# Minibinder replacements at the interface with a Dermatophagoides protein

The target is Suppressor of kinetochore protein mutant, from Dermatophagoides.

Target sequence: MPNIKLQSSDGEIFEVDVEVARMSNTLRTMLDDLGIEEDDGEPIPVQNVNSAILRKVIQWATYHKNDPPTPEDDDAREKRTDDISSWDADFLKVDQGTLFEIILAANYLDIKGLLDVTCKTVANMIRGKTPEEIRKTFNIKNDFTPQEEEQIRRENEWCEEK

Starting binder sequence: SEDVEELIMEGVILLAKLMQAAKTGDPEEIRREIREILRKLRRILKKLEEMGEPDVAESLRDFFRWVLRKIRLYIKYR

Co-folded model of the target and the binder:
């Protein structure tokens, strides 16, 4: 199988199976526009995804590259609590900051399966917890003074349009 | 509860788009995009309240605050 090179935002080069890279709609479109192989073998830059996060993304995509396609009409609507496989659940046992960085990478690279499973993981955390438990989970303090809350509200009023 | 899960997931995806815009875009050019995403996030919270899920809406609002703090840092130091 042909390999391609991906370069993380911090400069690390990853050689990946082209089918792994094609799980990213963003990368697939680039590869289709340029052909499957680069003649000079230049790395494809993956901006804003550092090497630690890109490694996680490649790990997930490598594991799932041979999965049967998931039709759109039965996406996260698997009727069981095991919609997140045990492998995916273990893969996502990371700190919450890392989990969110994986979500950002999945969105940037447009990897639908990864985005679905990571967002569902966050949704499950939020659905089952009180606001106080959510603050502990994400290390959020109810830490804004009334003045800070007013400032944040005021800073966000510029985006309240009908 | 399926509708609640879908609203939460929509909110998380919008936050990911907002963060991506904040990390990669020129701040002046992305202000309109950020404004539009924030409006959609507020609509999601309002819908959760209308569905009788104010605790979920409050929890999601606190999660939004956490992400918005990170976005502010990216914009300030980028």
């Amino acid at each position: 199988m042909p390999n391609i090179k991906l370069q993380s935002s911090d400069g690390e080069i990853f050689e990946v199976d082209v089918e792994v890279a094609r799980m990213s709609n963003t990368l697939r479109t680039m590869l289709d526009d340029l052909g499957i192989e680069e003649d000079d073998g230049e790395p494809i830059p993956v901006q804003n995804v550092n090497s630690a996060i890109l490694r996680k993304v490649i790990q997930w995509a490598t594991y799932h590259k041979n999965d049967p396609p998931t039709p759109e009409d039965d996406d996260a609507r698997e009727k069981r609590t095991d919609d997140i496989s045990s492998w995916d659940a273990d893969f996502l046992k990371v700190d919450q900051g890392t989990l969110f960085e994986i979500i950002l990478a999945a969105n940037y690279l447009d990897i639908k399966g990864l985005l679905d499973v990571t967002c569902k993981t966050v949704a499950n955390m939020i659905r089952g917890k009180t606001p106080e438990e959510i603050r502990k989970t994400f290390n959020i303090k109810n830490d804004f003074t009334p003045q800070e809350e007013e400032q944040i509200r005021r800073e966000n009023e510029w985006c309240e349009e009908k | 509860s399926e509708d609640v899960e879908e609203l939460i997931m929509e909110g998380v995806i919008l936050l990911a788009k907002l963060m991506q815009a904040a990390k990669t875009g020129d701040p002046e050019e992305i202000r309109r995009e950020i404004r539009e995403i924030l409006r959609k996030l507020r609509r999601i919270l309002k819908k959760l309240e209308e569905m009788g899920e104010p605790d979920v809406a409050e929890s999601l609002r606190d999660f939004f605050r956490w992400v918005l703090r990170k976005i502010r840092l990216y914009i300030k130091y980028r």

All the structures and binding outcomes here come from computation, and none has been measured.

## Helices 1 and 3 of the binder

The first mutant carries V12I and is predicted to bind far better than the starting design. In binder helix 1, valine and isoleucine both nestle against the target's I103, C119 and V122, so the extra carbon probably fills this hydrophobic pocket more completely. V12I becomes the reference, meaning the best design so far, on which the next mutant is built.

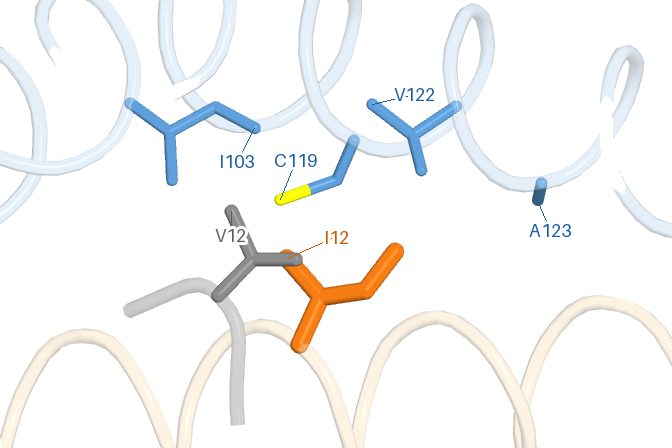
V12I beside target I103, C119, V122 and A123, with the old side chain gray, the new one orange and target residues blue, as in all the close-ups. In every panel, a dashed line is a polar contact in that particular model; the text goes by what most predictions agree on, which may be fewer bonds.

As a variant of the reference, R69K is a weaker binder in the model. The arginine, in helix 3, only grazes the target's D143, while the lysine lies against F144. The charge is unchanged, so arginine's reach or broad guanidinium group may matter here.

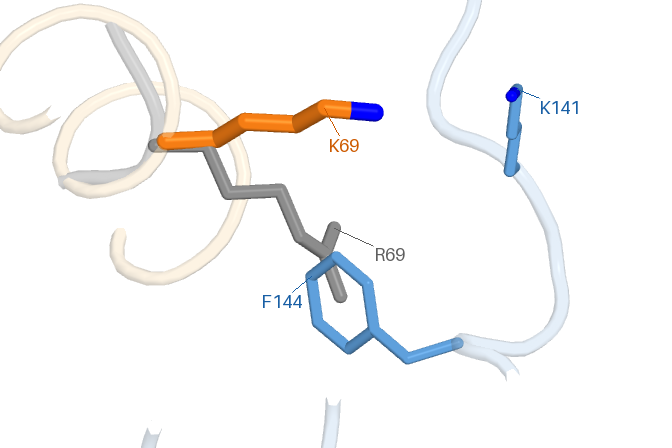
R69K near target K141 and F144, with the old binder laid onto the new pose.

With V56A in helix 3, predicted binding worsens sharply. Either residue just brushes the target's I126, but contacts change elsewhere. Binder I12, I13 and L38 gain partners, while I12 loses target I103, L60 loses I126 and W66 loses F138. The valine may help seat the helices.

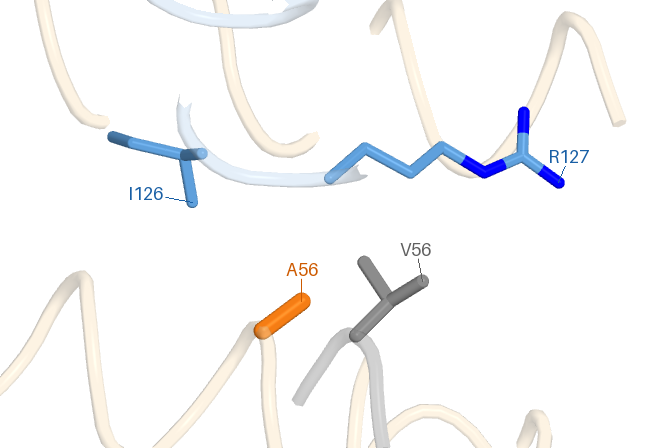
V56A beside target I126 and R127.

When I8S, E58Y and R78W are made together, computed affinity drops steeply. The model cannot place this mutant reliably. In the reference, binder I8 lies against target A123, I126 and R127, binder E58 rests on P131, and the terminal R78 has no lasting contact. Putting a small polar serine on a hydrophobic patch is a plausible cause, but the replacements cannot be separated.

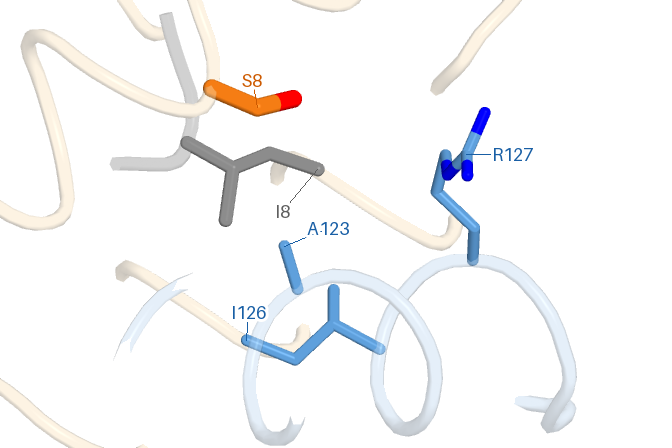
I8S near target A123, I126 and R127, with the mutant laid onto the earlier design's pose.

The I12F mutant is predicted to fall far short of the reference, and its position on the target becomes uncertain. The pocket formed by target I103, C119 and V122 seems to have a size limit: valine underfills it, isoleucine suits it, and a rigid aromatic ring is probably too bulky.

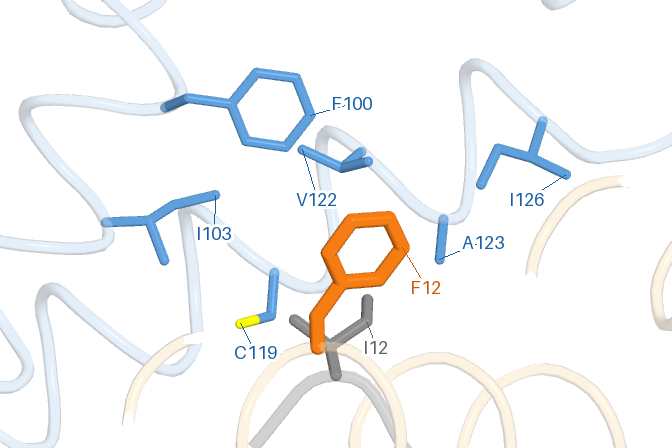
I12F among target F100, I103, C119, V122, A123 and I126.

## Along helix 3 and near target N107

W66Y gives a weaker predicted binder than the reference. The tryptophan in helix 3 spans the target's G97, F100, F138 and I140, whereas tyrosine keeps only F138 and I140. The smaller ring apparently cannot cover both sides of this largely hydrophobic surface.

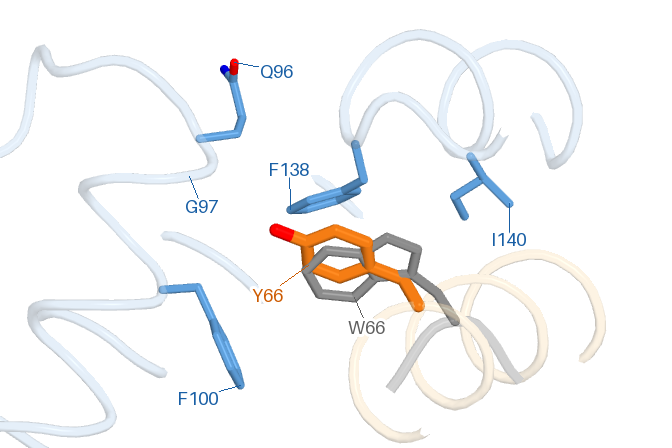
W66Y with target Q96, G97, F100, F138 and I140.

For L60F, also in helix 3, modelled binding is much worse. The leucine touches the target's I126, and with phenylalanine no dependable arrangement of the complex emerges. The ring may not fit the space that leucine occupies.

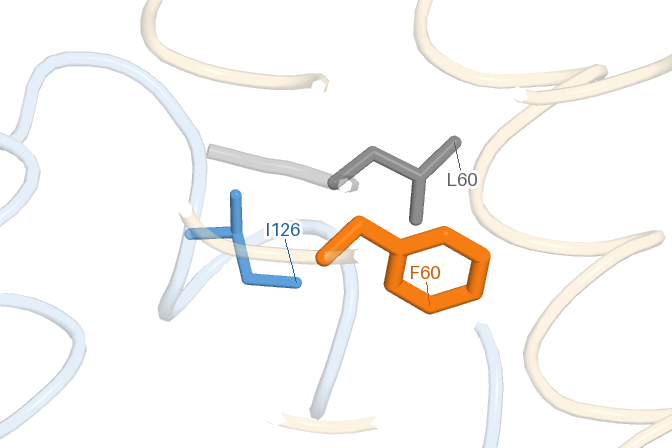
L60F beside target I126.

As a result of K17L in helix 1, predicted affinity falls a long way. The lysine makes only glancing contact with the target's N107, and the model has no firm placement for the mutant. So faint a contact does not explain the loss.

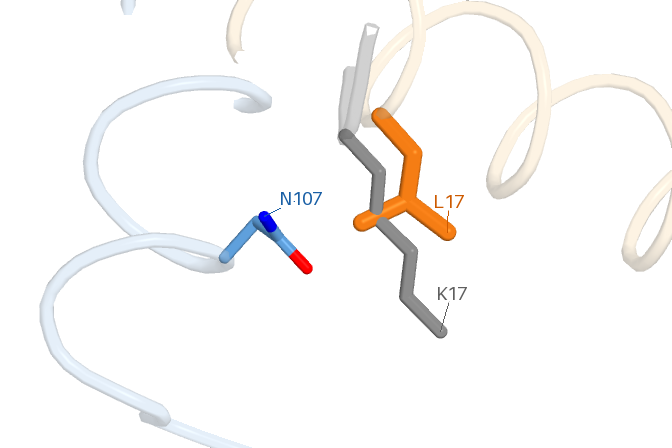
K17L near target N107, with the mutant laid onto the earlier design's pose.

The mutant carrying L60V underperforms the reference by a wide predicted margin, again without a trustworthy pose. Both a larger and a smaller hydrophobic residue fare badly here, which suggests that leucine's shape matters, whether against target I126 or within the binder's own fold.

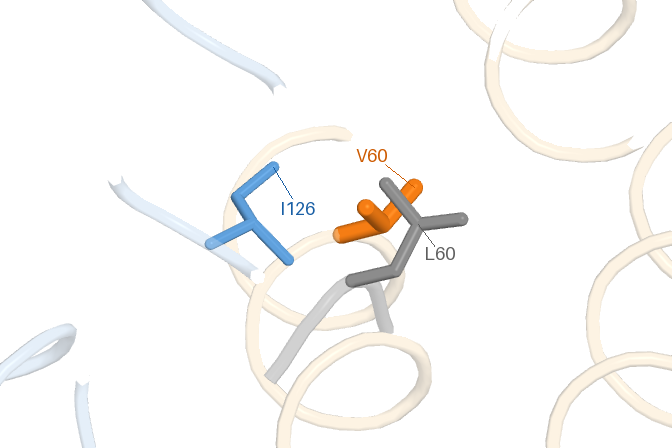
L60V near target I126, with the mutant laid onto the earlier design's pose.

As a variant of the reference, R69Y is expected to bind less well. Tyrosine trades arginine's faint contact with target D143 for contacts with F144 and I152. Like lysine, it reaches F144 without a net benefit, so something particular to arginine seems useful, though the contacts do not show what.

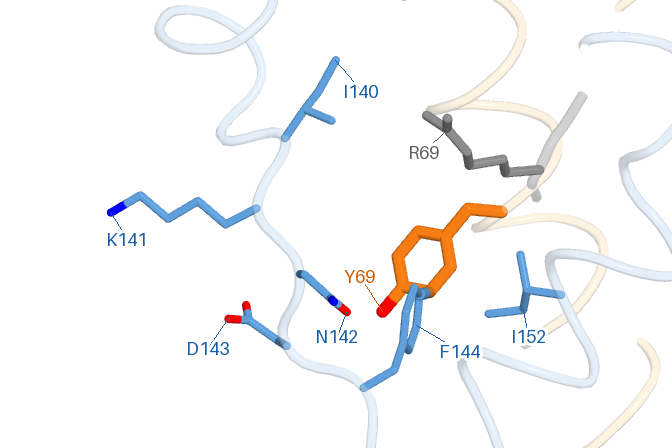
R69Y with target I140, K141, N142, D143, F144 and I152.

With D62W in helix 3, predicted binding improves greatly. Both residues lie against the target's R135, but an indole offers a broad face for the arginine's aliphatic stem and possibly a cation–π interaction. Binder D55 also gains contact with target P131, while L60 leaves I126, so that particular contact appears dispensable. D62W joins V12I in the reference.

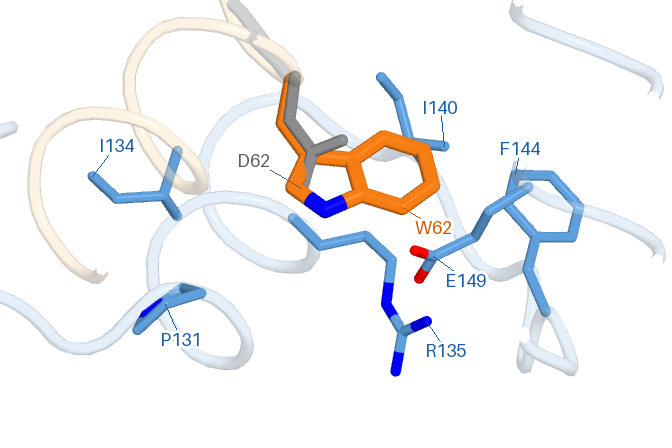
D62W with target P131, I134, R135, I140, F144 and E149, with the old binder laid onto the new pose.

## Charged and polar positions around the hydrophobic face

After I13R in helix 1, computed affinity holds about level. Arginine keeps isoleucine's contact with target L115 and adds a salt bridge to D116. Elsewhere, binder R61, R69 and R72 gain contacts and V4 loses one. The long side chain can probably stand in for a hydrophobic one here, with little net gain from its charge. The reference keeps I13.

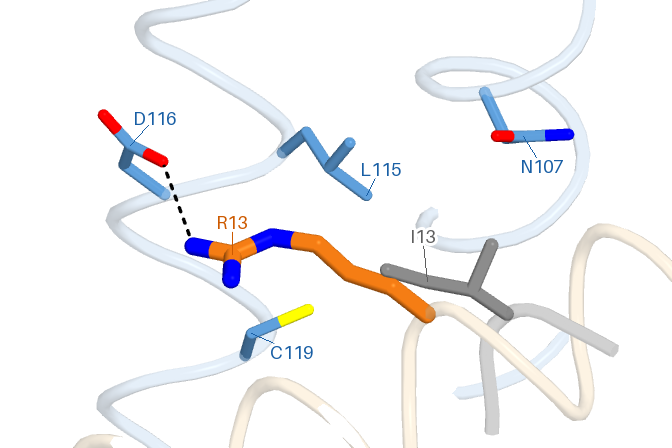
I13R beside target N107, L115, D116 and C119.

The mutant combining E5Q, L38P and S59A is predicted to do far worse than the reference and cannot be positioned with confidence. Beforehand, binder E5 forms a salt bridge with target R127, binder S59 touches I134, and L38 has no stable target contact. Proline could disrupt helix 2 and glutamine removes a charge, but neither is tested alone.

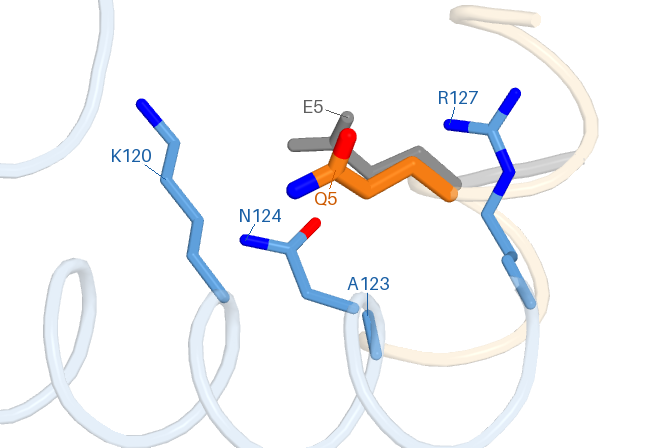
E5Q near target K120, A123, N124 and R127, with the mutant laid onto the earlier design's pose.

Together, R35E, F63Y and R65E make a stronger predicted binder. Position 35, in helix 2, has no steady contact either way. In helix 3, Y63 keeps phenylalanine's contacts with target V122, I126 and F138 but loses F100, and E65 skims N156, W158 and C159, where arginine had no lasting partner.

Meanwhile, binder E5 moves from target R127 to K120, R61 and R69 gain contacts, and Q20 loses its hydrogen bond to N107. No single replacement can take the credit, and all three enter the reference.

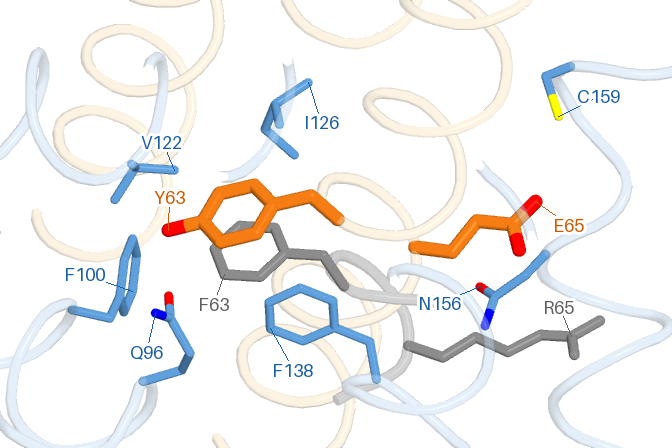
F63Y and R65E with target Q96, F100, V122, I126, F138, N156 and C159.

With Q20N in helix 1, modelled binding stays about the same. Glutamine lies against the target's Y108, while the shorter asparagine hydrogen-bonds to N107 and the backbone of L104. This looks like an even trade, perhaps because those polar groups could otherwise bond to water. Q20 stays.

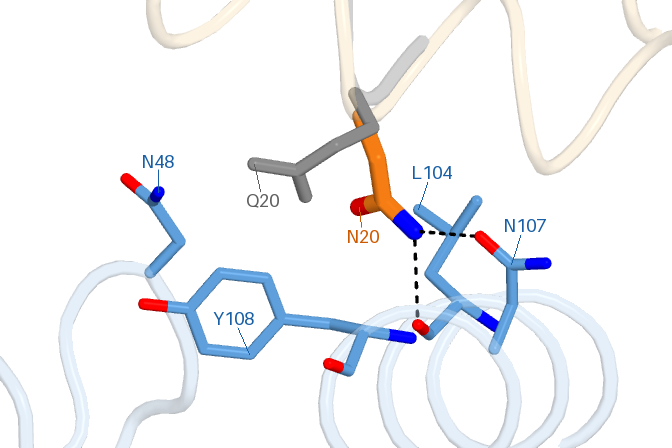
Q20N with target N48, L104, N107 and Y108.

## The outer ends of the interface and helix 2

As a result of E5P, predicted affinity decreases sharply. The glutamate forms a salt bridge with target K120, whereas proline holds no contact and the binder shifts. Binder V4 and I8 lose target R127, and I8 also loses I126, although M9, I12 and L15 find new partners. Both the missing charge and a distorted start to helix 1 could contribute.

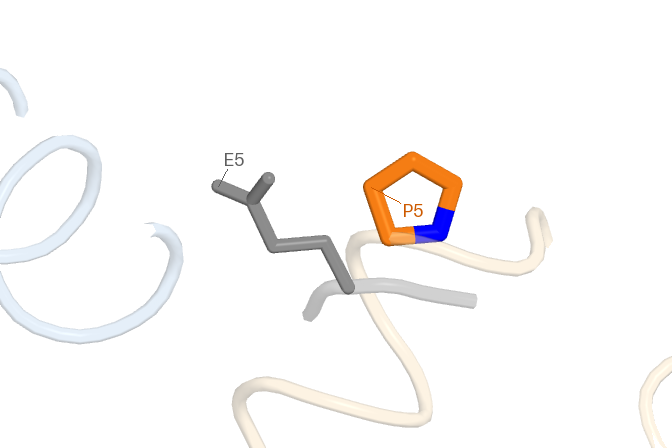
E5P with the old binder laid onto the new pose and no target residue close enough to draw.

The L45Y mutant is computed to bind far less well than the reference. Leucine, in helix 2, touches the target's W158, but tyrosine makes no steady contact. The pose moves, and although binder S59 gains target I126, V4 and I8 leave R127 and E5 leaves K120. The bulky ring may alter how the helical bundle sits.

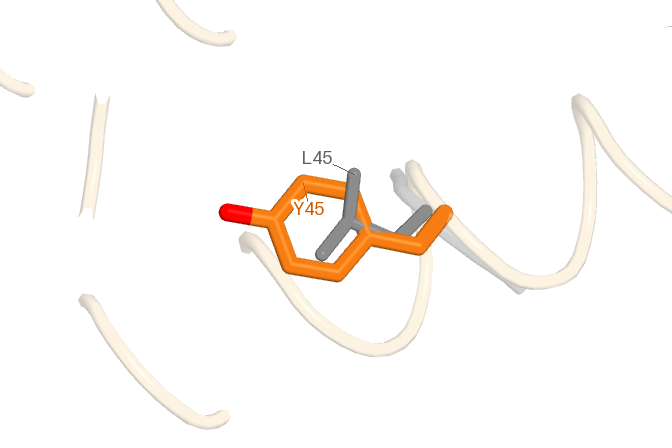
L45Y with the old binder laid onto the new pose and no target residue near enough to show.

As a variant of the reference, K70Q is a much weaker predicted binder. Neither residue at this helix 3 position has a persistent target contact, so the contacts leave the result unexplained.

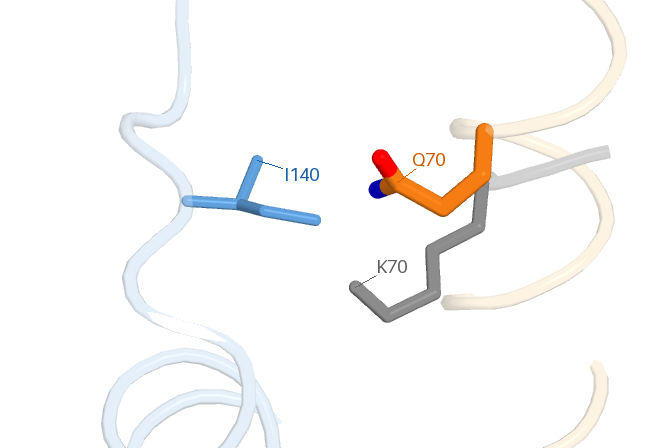
K70Q near target I140, with the old binder laid onto the new pose.

When I13R, L45R and K76R are combined, predicted binding holds roughly steady. Binder R13 keeps target L115 but loses C119. R45 swaps W158 for a salt bridge with E161, and R76, where lysine had no regular partner, touches I152 and pairs with E155.

Binder R42, R61 and F64 lose contacts around target W158 and C159, while I34 and L38 gain them. The changes may offset one another, and position 45 evidently need not touch W158 in this setting. The reference is unchanged.

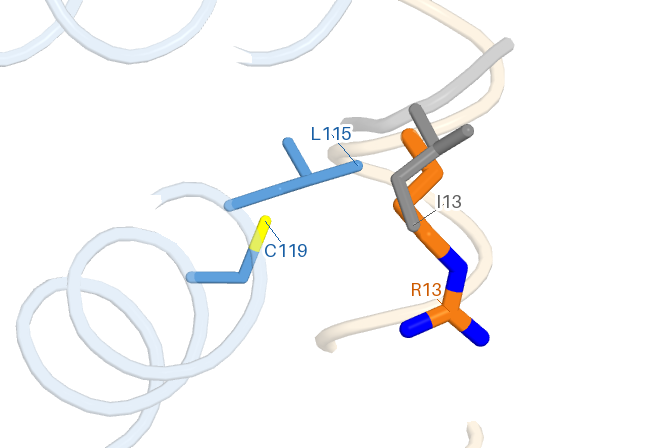
I13R beside target L115 and C119.

## The whole interface

The best design carries V12I, R35E, D62W, F63Y and R65E. It is predicted to bind far better than the starting design, with a confidently modelled interface.

Final sequence: SEDVEELIMEGIILLAKLMQAAKTGDPEEIRREIEEILRKLRRILKKLEEMGEPDVAESLRWYFEWVLRKIRLYIKYR

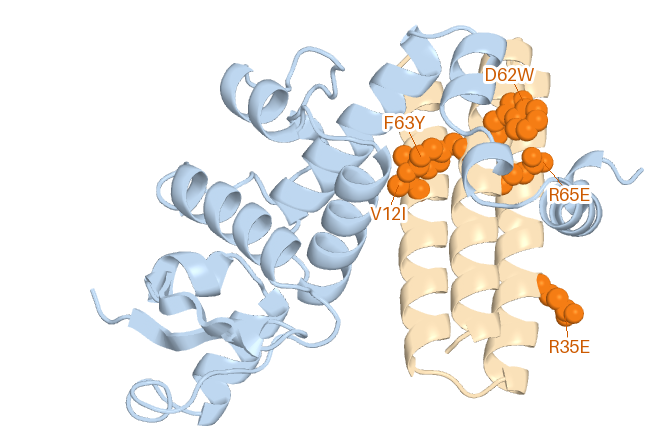
The whole final complex, with the target pale blue, the binder pale orange and the side chains that differ from the start as orange spheres.

The predictions favor a closely fitted hydrophobic face on binder helices 1 and 3. Position 12 does best with isoleucine in the target's I103, C119 and V122 pocket, with I8 nearby against A123 and I126. Tryptophan is preferred at 62, against target R135, and at 66, across F100 and F138. An aromatic residue at 63 covers V122, I126 and F138, though tyrosine is favored only in combination with E35 and E65.

Around that face, the predictions favor keeping binder V56, L60, K17, R69 and K70, even though their direct contacts are modest or absent, along with E5 opposite target K120. Helix 2, including L45, helps surround target W158. There is more freedom at 13, which accepts isoleucine or arginine, and at 20, which accepts either amide.

The modelled results argue against phenylalanine at 12 or 60, tyrosine at 45, 66 or 69, smaller side chains at 56 or 60, and proline at 5. Extra hydrogen bonds and salt bridges at the edges do not reliably improve predicted affinity, and the largest predicted gains come from larger hydrophobic side chains where the target appears to have room for them.